Mutating an antibody Fv against a DUF982 domain-containing protein

The target is a DUF982 domain-containing protein from the Rhizobium/Agrobacterium group: MTTSELKVAVRPLHVEIDGVGRYRQVFSVDDLAALLLGGGWPQSAKADPAFHRALATSLDAMELYIDPETAREAFVRAAHAAGMHVLPDDMAEMRKAG

The starting Fv, with its heavy and light chains each numbered sequentially: VH: EVQLVESGGGLVQPGGSLRLSCAASGFTFSSYHMSWVRQAPGKGLEWVSVIKNDGRTAYADSVKGRFTISRHNSKNTLYLQMNSLRAEDTAVYYCARLRPSSSVWGQGTTVTVSS VL: DIVMTQSPSFLSASVGDRVTITCRASQGIRFFLAWYQQKPGKAPKLLIYAAQVLQSGVPSRFSGSGSGTEFTLTISSLQPEDFATYYCQQSGDSSSWTFGQGTKLEIK

Co-folded model of the target and the binder:
């Protein structure tokens, strides 16, 4: 077994990408990149600088150039720019609304 | 100011050996995977080898067992040891830093394998 | 090694034309596909990464699409500076990063 065959783990999150209140769980920086490039990511949001930073950092993290937490933080910002909530990151704000 | 400068190319007979060097500057060399890519006269690009920032290596099938990639991080230098050279190894050899979202290339050094 | 096959290998076109170049991978590579442009005597220039994302400074007339095994590069309206050779490259396999054979785009 080589370490190049393992996906790079990220501190888990759930992103609201499958519809309002419908979340998908993410475990790796590979998953972050797949969601950013997938059909569920709003096309209009792909022009935002937050999208490009999230994708670039996710890809760099896969190559072990940077800490996966950096990619995670960029992804959360991209999700917010696209109008999506992220758990657990948004829990405090969601509790205030509830 | 990221720069890559190759050297060590030349004329060599089939079966011979040659060692290429690539001097890197303008970035933290030890943090990056580094690659060799070659281009035969009038032909396309051919990826040759990569050495990762942790020292792991991979090779194209066409060069496995004959070429060895290595790096010396404190000298900011990438190497390619080429043994058992064949006419089809004749090419311009590029040193490249290939990242998912960017690439940096040297000017290339020419290797000619001819009787 | 994953074999990358480009189509066509050679293309003659006029300024203003829309051009499409196709790249096929012998195995699935998901989105790990890059497009490069190379002009004579120059090192290759990265145009598109992750199959669809334009590199900074690349004109919007370039676009990329596809995933898995089938990928396309499109130039919506050719400019004089676009006459070059284009390569796809896969990085979906950690043990090889193979290029396609290239597509030479010449002025008609």
């Amino acid at each position: 077994m080589t370490t190049s065959e393992l996906k790079v783990a990220v501190r888990p999150l759930h992103v609201e990408i499958d519809g309002v209140g419908r979340y998908r769980q993410v475990f790796s920086v590979d998953d972050l990149a797949a969601l950013l490039l997938g059909g569920g990511w709003p096309q209009s949001a792909k022009a935002d600088p937050a999208f490009h930073r999230a994708l670039a950092t996710s890809l760099d993290a896969m190559e072990l150039y940077i800490d996966p937490e950096t990619a995670r933080e960029a992804f959360v910002r991209a999700a917010h720019a696209a109008g999506m909530h992220v758990l657990p990151d948004d829990m405090a704000e969601m509790r205030k609304a509830g | 100011e990221v720069q890559l400068v190759e050297s060590g190319g030349g004329l060599v007979q089939p079966g011979g050996s040659l060692r290429l060097s690539c001097a890197a500057s303008g970035f933290t060399f030890s943090s990056y995977h580094m690659s060799w890519v070659r281009q035969a006269p009038g032909k396309g690009l051919e990826w040759v080898s990569v050495i990762k920032n942790d020292g792991r290596t991979a090779y194209a099938d066409s060069v496995k067992g004959r070429f060895t990639i290595s790096r010396h991080n404190s000298k900011n230098t990438l190497y390619l040891q080429m043994n058992s050279l064949r006419a089809e190894d004749t090419a311009v050899y590029y040193c490249a830093r290939l990242r998912p979202s960017s690439s940096v290339w040297g000017q290339g050094t020419t290797v000619t394998v001819s009787s | 090694d994953i074999v990358m096959t480009q189509s066509p290998s050679f293309l003659s076109a006029s300024v203003g034309d829309r051009v499409t170049i196709t790249c096929r991978a012998s195995q699935g590579i998901r989105f790990f596909l890059a497009w490069y442009q190379q002009k004579p005597g120059k090192a290759p220039k990265l145009l598109i990464y992750a199959a669809q994302v334009l590199q900074s400074g690349v004109p919007s007339r370039f676009s990329g699409s596809g995933s898995g095994t089938e990928f396309t590069l499109t130039i919506s309206s050719l400019q004089p500076e676009d006459f070059a050779t284009y390569y796809c490259q896969q990085s979906g396999d950690s043990s090889s990063w193979t290029f396609g054979q290239g597509t030479k785009l010449e002025i008609k």

Every structure and binding outcome described here is a computer prediction, not a measurement.

Round 1. Computationally, the binder carrying leucine in place of heavy Pro100 compares favorably with the starting design. In CDR-H3, proline rests against target Leu59 and Glu63. Leucine keeps both, reaches target Met62 and forms a backbone hydrogen bond to Glu63, while the pose shifts and heavy His33 loses a hydrogen bond to that glutamate. A longer hydrophobic side chain and a less constrained backbone may both help. The mutation is carried forward.

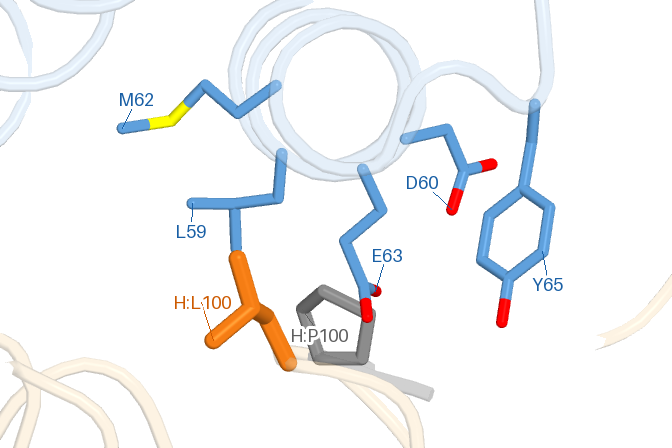
Leucine (orange) in place of heavy Pro100 (gray), with target residues including Leu59, Met62 and Glu63 in blue. These views use one predicted model apiece and draw its polar contacts as dashes; the text counts only contacts that most of the models share.

Round 2. Introduced into the best design so far, tryptophan in place of light Tyr49 produces a predicted loss in binding. The framework tyrosine lies against target Leu59, and tryptophan extends along the same helix to Leu55 and Ala56. The pose shifts, however, separating heavy His33 from the backbone of target Glu63 and light Phe31 from target Ala34. The larger ring seems to disturb more than it adds, so tyrosine stays.

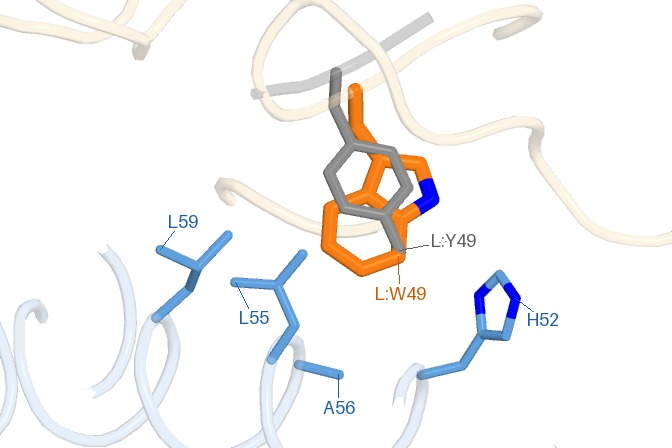
Tryptophan in place of light Tyr49, with target Leu55, Ala56 and Leu59.

Round 3. If you put threonine in place of light Phe31, predicted binding goes down. This CDR-L1 phenylalanine covers Ala33, Ala34 and Leu37 on a target helix, whereas threonine only grazes Leu37. A short, polar side chain probably leaves this hydrophobic patch uncovered. Phenylalanine is retained.

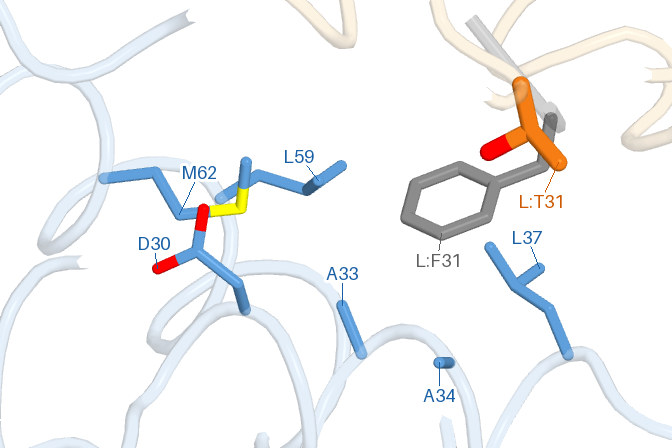
Threonine in place of light Phe31, with target Ala33, Ala34 and Leu37.

Round 4. With arginine in place of heavy Ser101, the binder is predicted to outperform the best design so far. The CDR-H3 serine scarcely reaches target Leu59 and Asp60. Arginine lies along target Ala56 and Asp60 and forms a salt bridge with the aspartate, so its length, its charge or both may explain the gain. The mutation is kept.

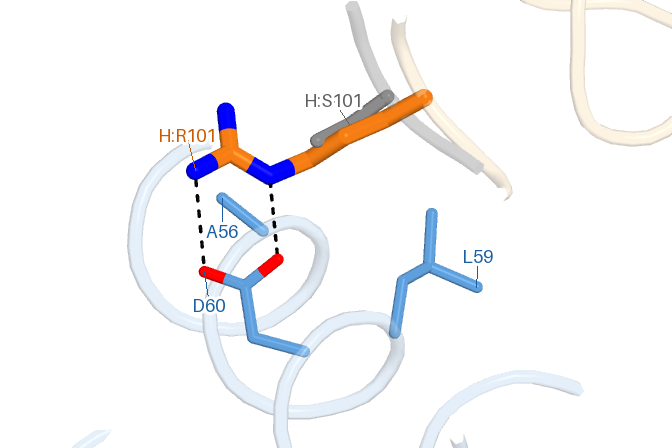
Arginine in place of heavy Ser101, with target Ala56, Leu59 and Asp60.

Round 5. Arginine in place of light Trp97 produces modelled binding equivalent to that of the best design so far. In CDR-L3, a faint contact with target Glu63 becomes a salt bridge, while light Phe31 loses touch with target Ala33. That loss, or the cost of stripping water from the charges, may cancel the benefit. Tryptophan remains.

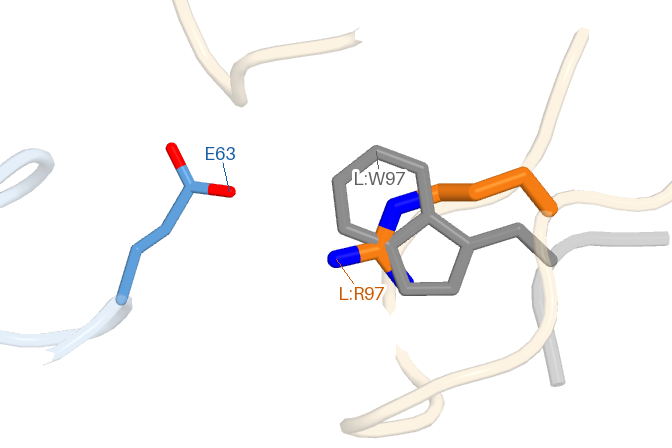
Arginine in place of light Trp97, with target Glu63.

Round 6. If lysine is engineered in place of heavy Leu98, the target is expected to find the binder a looser partner. This CDR-H3 leucine only brushes target Glu63 and Tyr65, and lysine gains a backbone hydrogen bond to Tyr65. The contacts do not explain the loss, and the mutation is dropped.

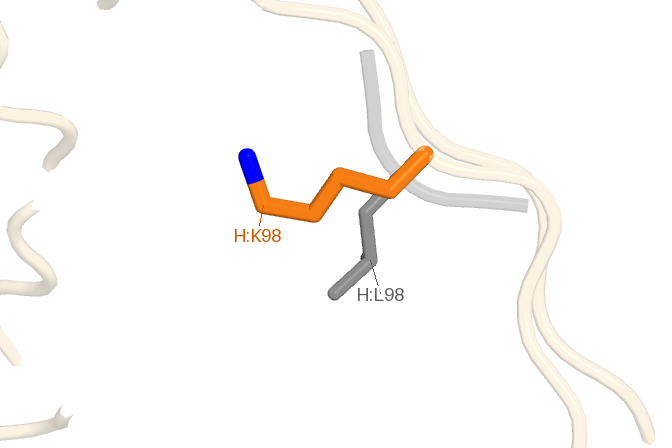
Lysine in place of heavy Leu98, with no target residue near enough to draw.

Round 7. The binder carrying leucine in place of light Phe31 is computed to bind less favorably than the best design so far. The ring now spans target Ala33, Ala34, Leu37 and Met62, of which leucine holds only Leu37. Together with the threonine result, this suggests that the patch needs breadth as well as hydrophobicity. Phenylalanine stays.

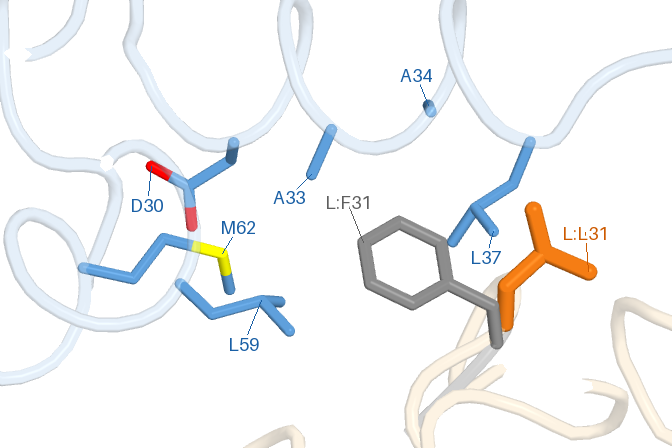
Leucine in place of light Phe31, with target Ala33, Ala34, Leu37 and Met62.

Round 8. Introduced into the best design so far, tyrosine in place of light Gly92 produces no net change in predicted binding. The CDR-L3 glycine has no lasting target contact, and tyrosine merely skims Thr2, Thr3 and Ser4 near the target's N-terminus, probably burying too little surface to matter. Glycine is retained.

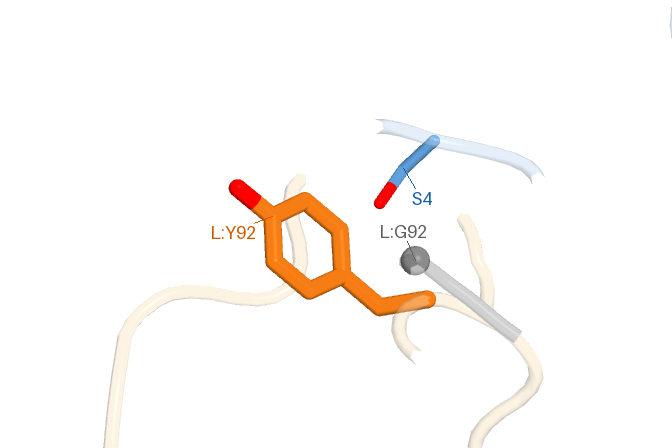
Tyrosine in place of light Gly92, with target Ser4.

Round 9. If you put glutamine in place of light Tyr49, predicted binding falls steeply. Tyrosine sits against target Leu59, which the flexible, polar glutamine hardly touches. Since tryptophan also fares poorly, this site appears to favor an aromatic ring of moderate size. The mutation is discarded.

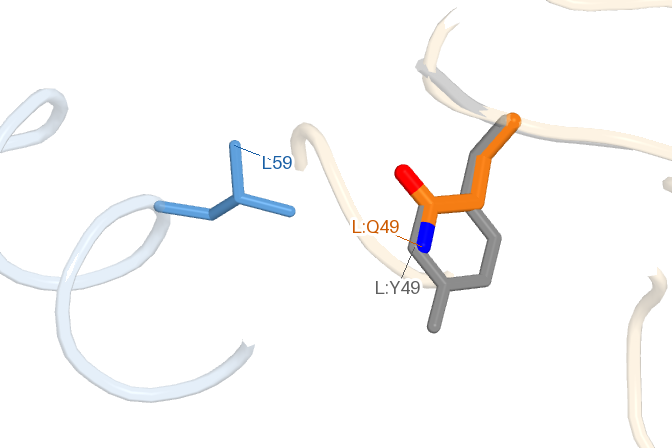
Glutamine in place of light Tyr49, with target Leu59.

Round 10. With tyrosine in place of heavy His33, the binder is predicted to underperform the best design so far. The CDR-H1 histidine forms a hydrogen bond to the backbone of target Glu63, and holds target Tyr65 through packing and a backbone hydrogen bond. Tyrosine keeps only a slight touch on Tyr65, perhaps because it is too long for this geometry. New contacts from heavy Arg101 to target Ala56 and Leu59 apparently cannot compensate. Histidine stays.

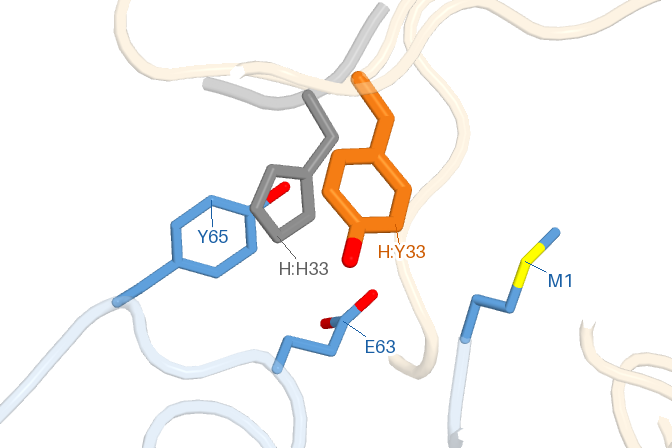
Tyrosine in place of heavy His33, with target Glu63 and Tyr65.

Round 11. Isoleucine in place of heavy Arg101, compared with the best design so far, produces equivalent computed binding. Isoleucine gives up the salt bridge to target Asp60 but keeps Ala56 and adds Leu59, while light Ser94 gains a hydrogen bond to target Glu5. Covering this helix may therefore matter more than carrying a charge. Arginine remains.

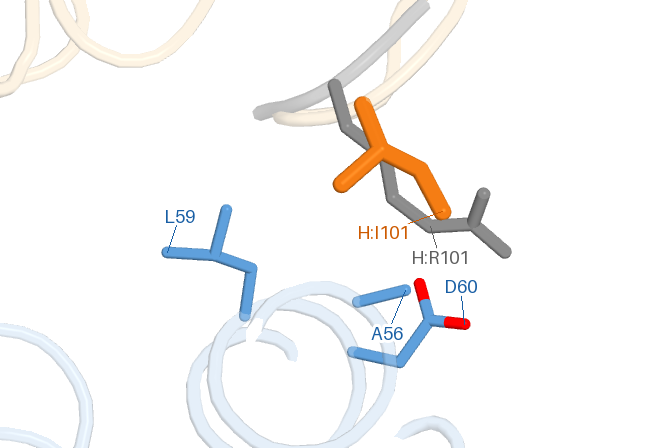
Isoleucine in place of heavy Arg101, with target Ala56, Leu59 and Asp60.

Round 12. If serine is engineered in place of light Phe32, the target is expected to find the binder a tighter partner. This CDR-L1 position loses most of its contact with target Met62. Elsewhere, heavy Arg101 settles against target Leu59, and light Arg30 loses its salt bridge to target Asp30. The contacts offer no clear explanation, though removing the ring may let neighboring loops seat better. The mutation is carried forward.

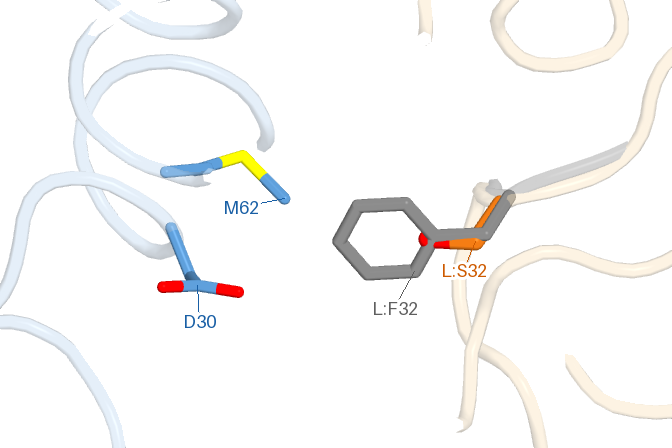
Serine in place of light Phe32, with target Asp30 and Met62.

Round 13. Computationally, the binder carrying threonine in place of heavy Arg99 binds comparably to the best design so far. Threonine preserves this CDR-H3 position's contact with target Tyr65 but loses the salt bridge to Asp60, while light Trp97 closes on target Glu63. The bridge may be dispensable because heavy Arg101 also pairs with Asp60. Arginine is retained.

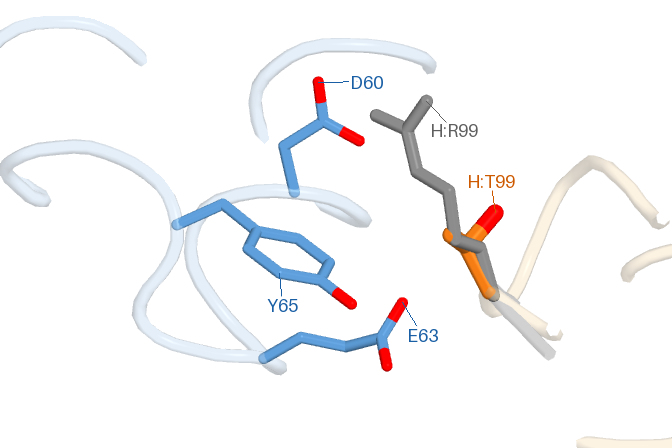
Threonine in place of heavy Arg99, with target Asp60, Glu63 and Tyr65.

Round 14. Introduced into the best design so far, tyrosine in place of light Ser95 leaves predicted binding about the same. The CDR-L3 serine grazes target Ser4, and tyrosine finds no stable partner, so little seems to be at stake. Serine stays.

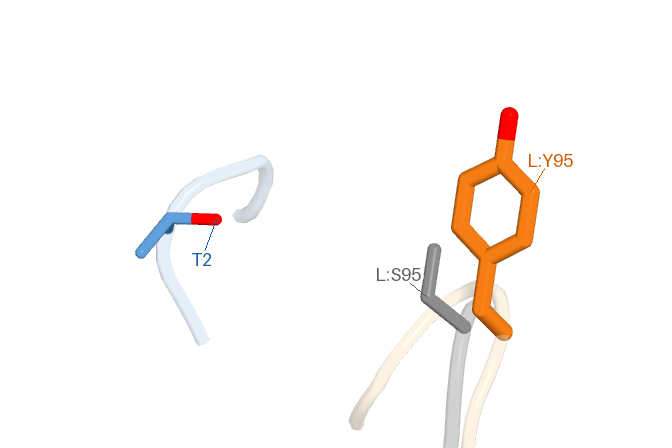
Tyrosine in place of light Ser95, with target Thr2.

Round 15. If you put leucine in place of light Phe31, now beside light Ser32, predicted binding goes down. As in round 7, leucine keeps target Leu37 but loses Ala33, Ala34 and Met62. The preference for the ring thus survives the change next door, and phenylalanine remains.

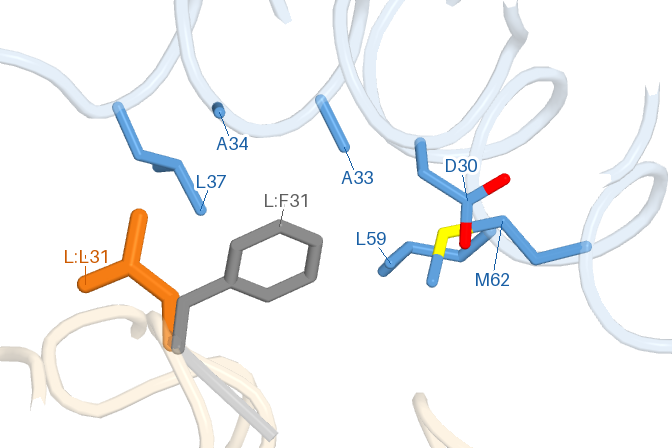
Leucine in place of light Phe31, with target Ala33, Ala34, Leu37 and Met62.

Round 16. With aspartate in place of light Ser94, the binder is predicted to match the best design so far. This CDR-L3 serine lightly touches target Ser4, whereas aspartate brings a negative charge near target Glu5. Water may screen the repulsion at this edge of the interface. The mutation is not kept.

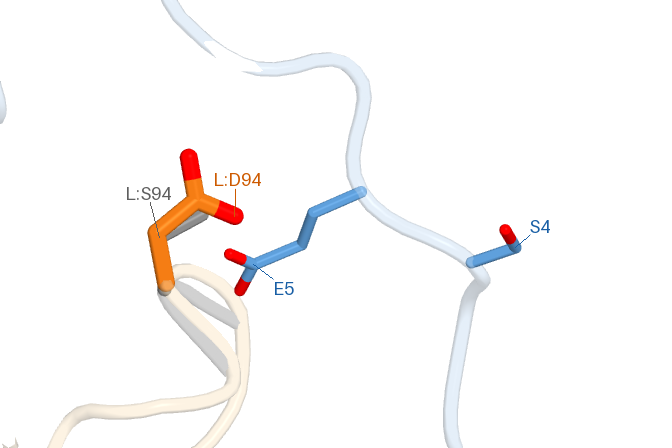
Aspartate in place of light Ser94, with target Ser4 and Glu5.

Round 17. Tyrosine in place of heavy Leu98 produces looser modelled binding than that of the best design so far. Leucine's faint contacts with target Glu63 and Tyr65 give way to a backbone hydrogen bond to Tyr65, and light Phe31 gains target Leu59. As with lysine, the contacts do not account for the loss. Leucine, which may support the shape of CDR-H3, is retained.

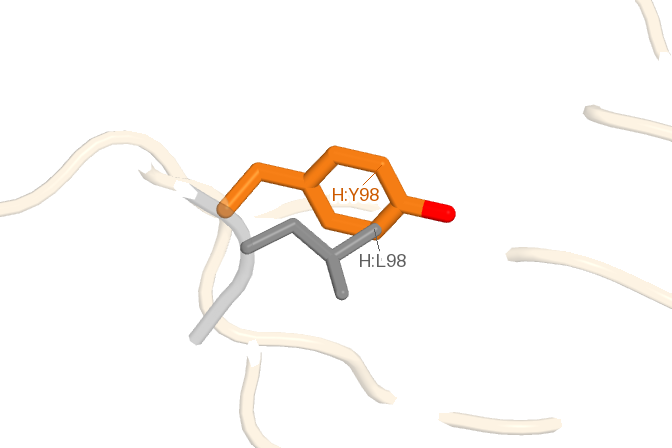
Tyrosine in place of heavy Leu98, with no target residue near enough to draw.

The best design overall carries leucine in place of heavy Pro100, arginine in place of heavy Ser101 and serine in place of light Phe32, and is predicted to bind far better than the starting Fv. Its sequence is: VH: EVQLVESGGGLVQPGGSLRLSCAASGFTFSSYHMSWVRQAPGKGLEWVSVIKNDGRTAYADSVKGRFTISRHNSKNTLYLQMNSLRAEDTAVYYCARLRLRSSVWGQGTTVTVSS VL: DIVMTQSPSFLSASVGDRVTITCRASQGIRFSLAWYQQKPGKAPKLLIYAAQVLQSGVPSRFSGSGSGTEFTLTISSLQPEDFATYYCQQSGDSSSWTFGQGTKLEIK

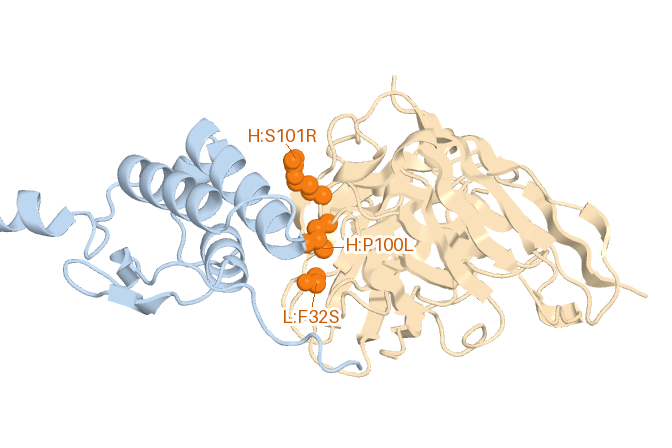
The final complex, with the target in pale blue, the binder in pale orange and the mutated side chains as orange spheres.

The predictions favor a binder that covers the hydrophobic faces of the target's helices with well-fitted side chains. Light Phe31 spreads over target Ala33, Ala34, Leu37 and Met62, light Tyr49 meets target Leu59, and heavy Leu100 covers target Leu59, Met62 and Glu63. Heavy position 101 favors a side chain that reaches target Ala56, whether arginine or isoleucine. Heavy His33 supplies hydrogen bonds at target Glu63 and Tyr65, and light position 32 does better with a small serine than with phenylalanine.

The predictions argue against smaller, nonaromatic residues at light position 31, tryptophan or especially glutamine at light position 49, tyrosine at heavy position 33, and lysine or tyrosine at heavy position 98. The bulk and charge tried in CDR-L3 bring no predicted benefit, even when they add a salt bridge.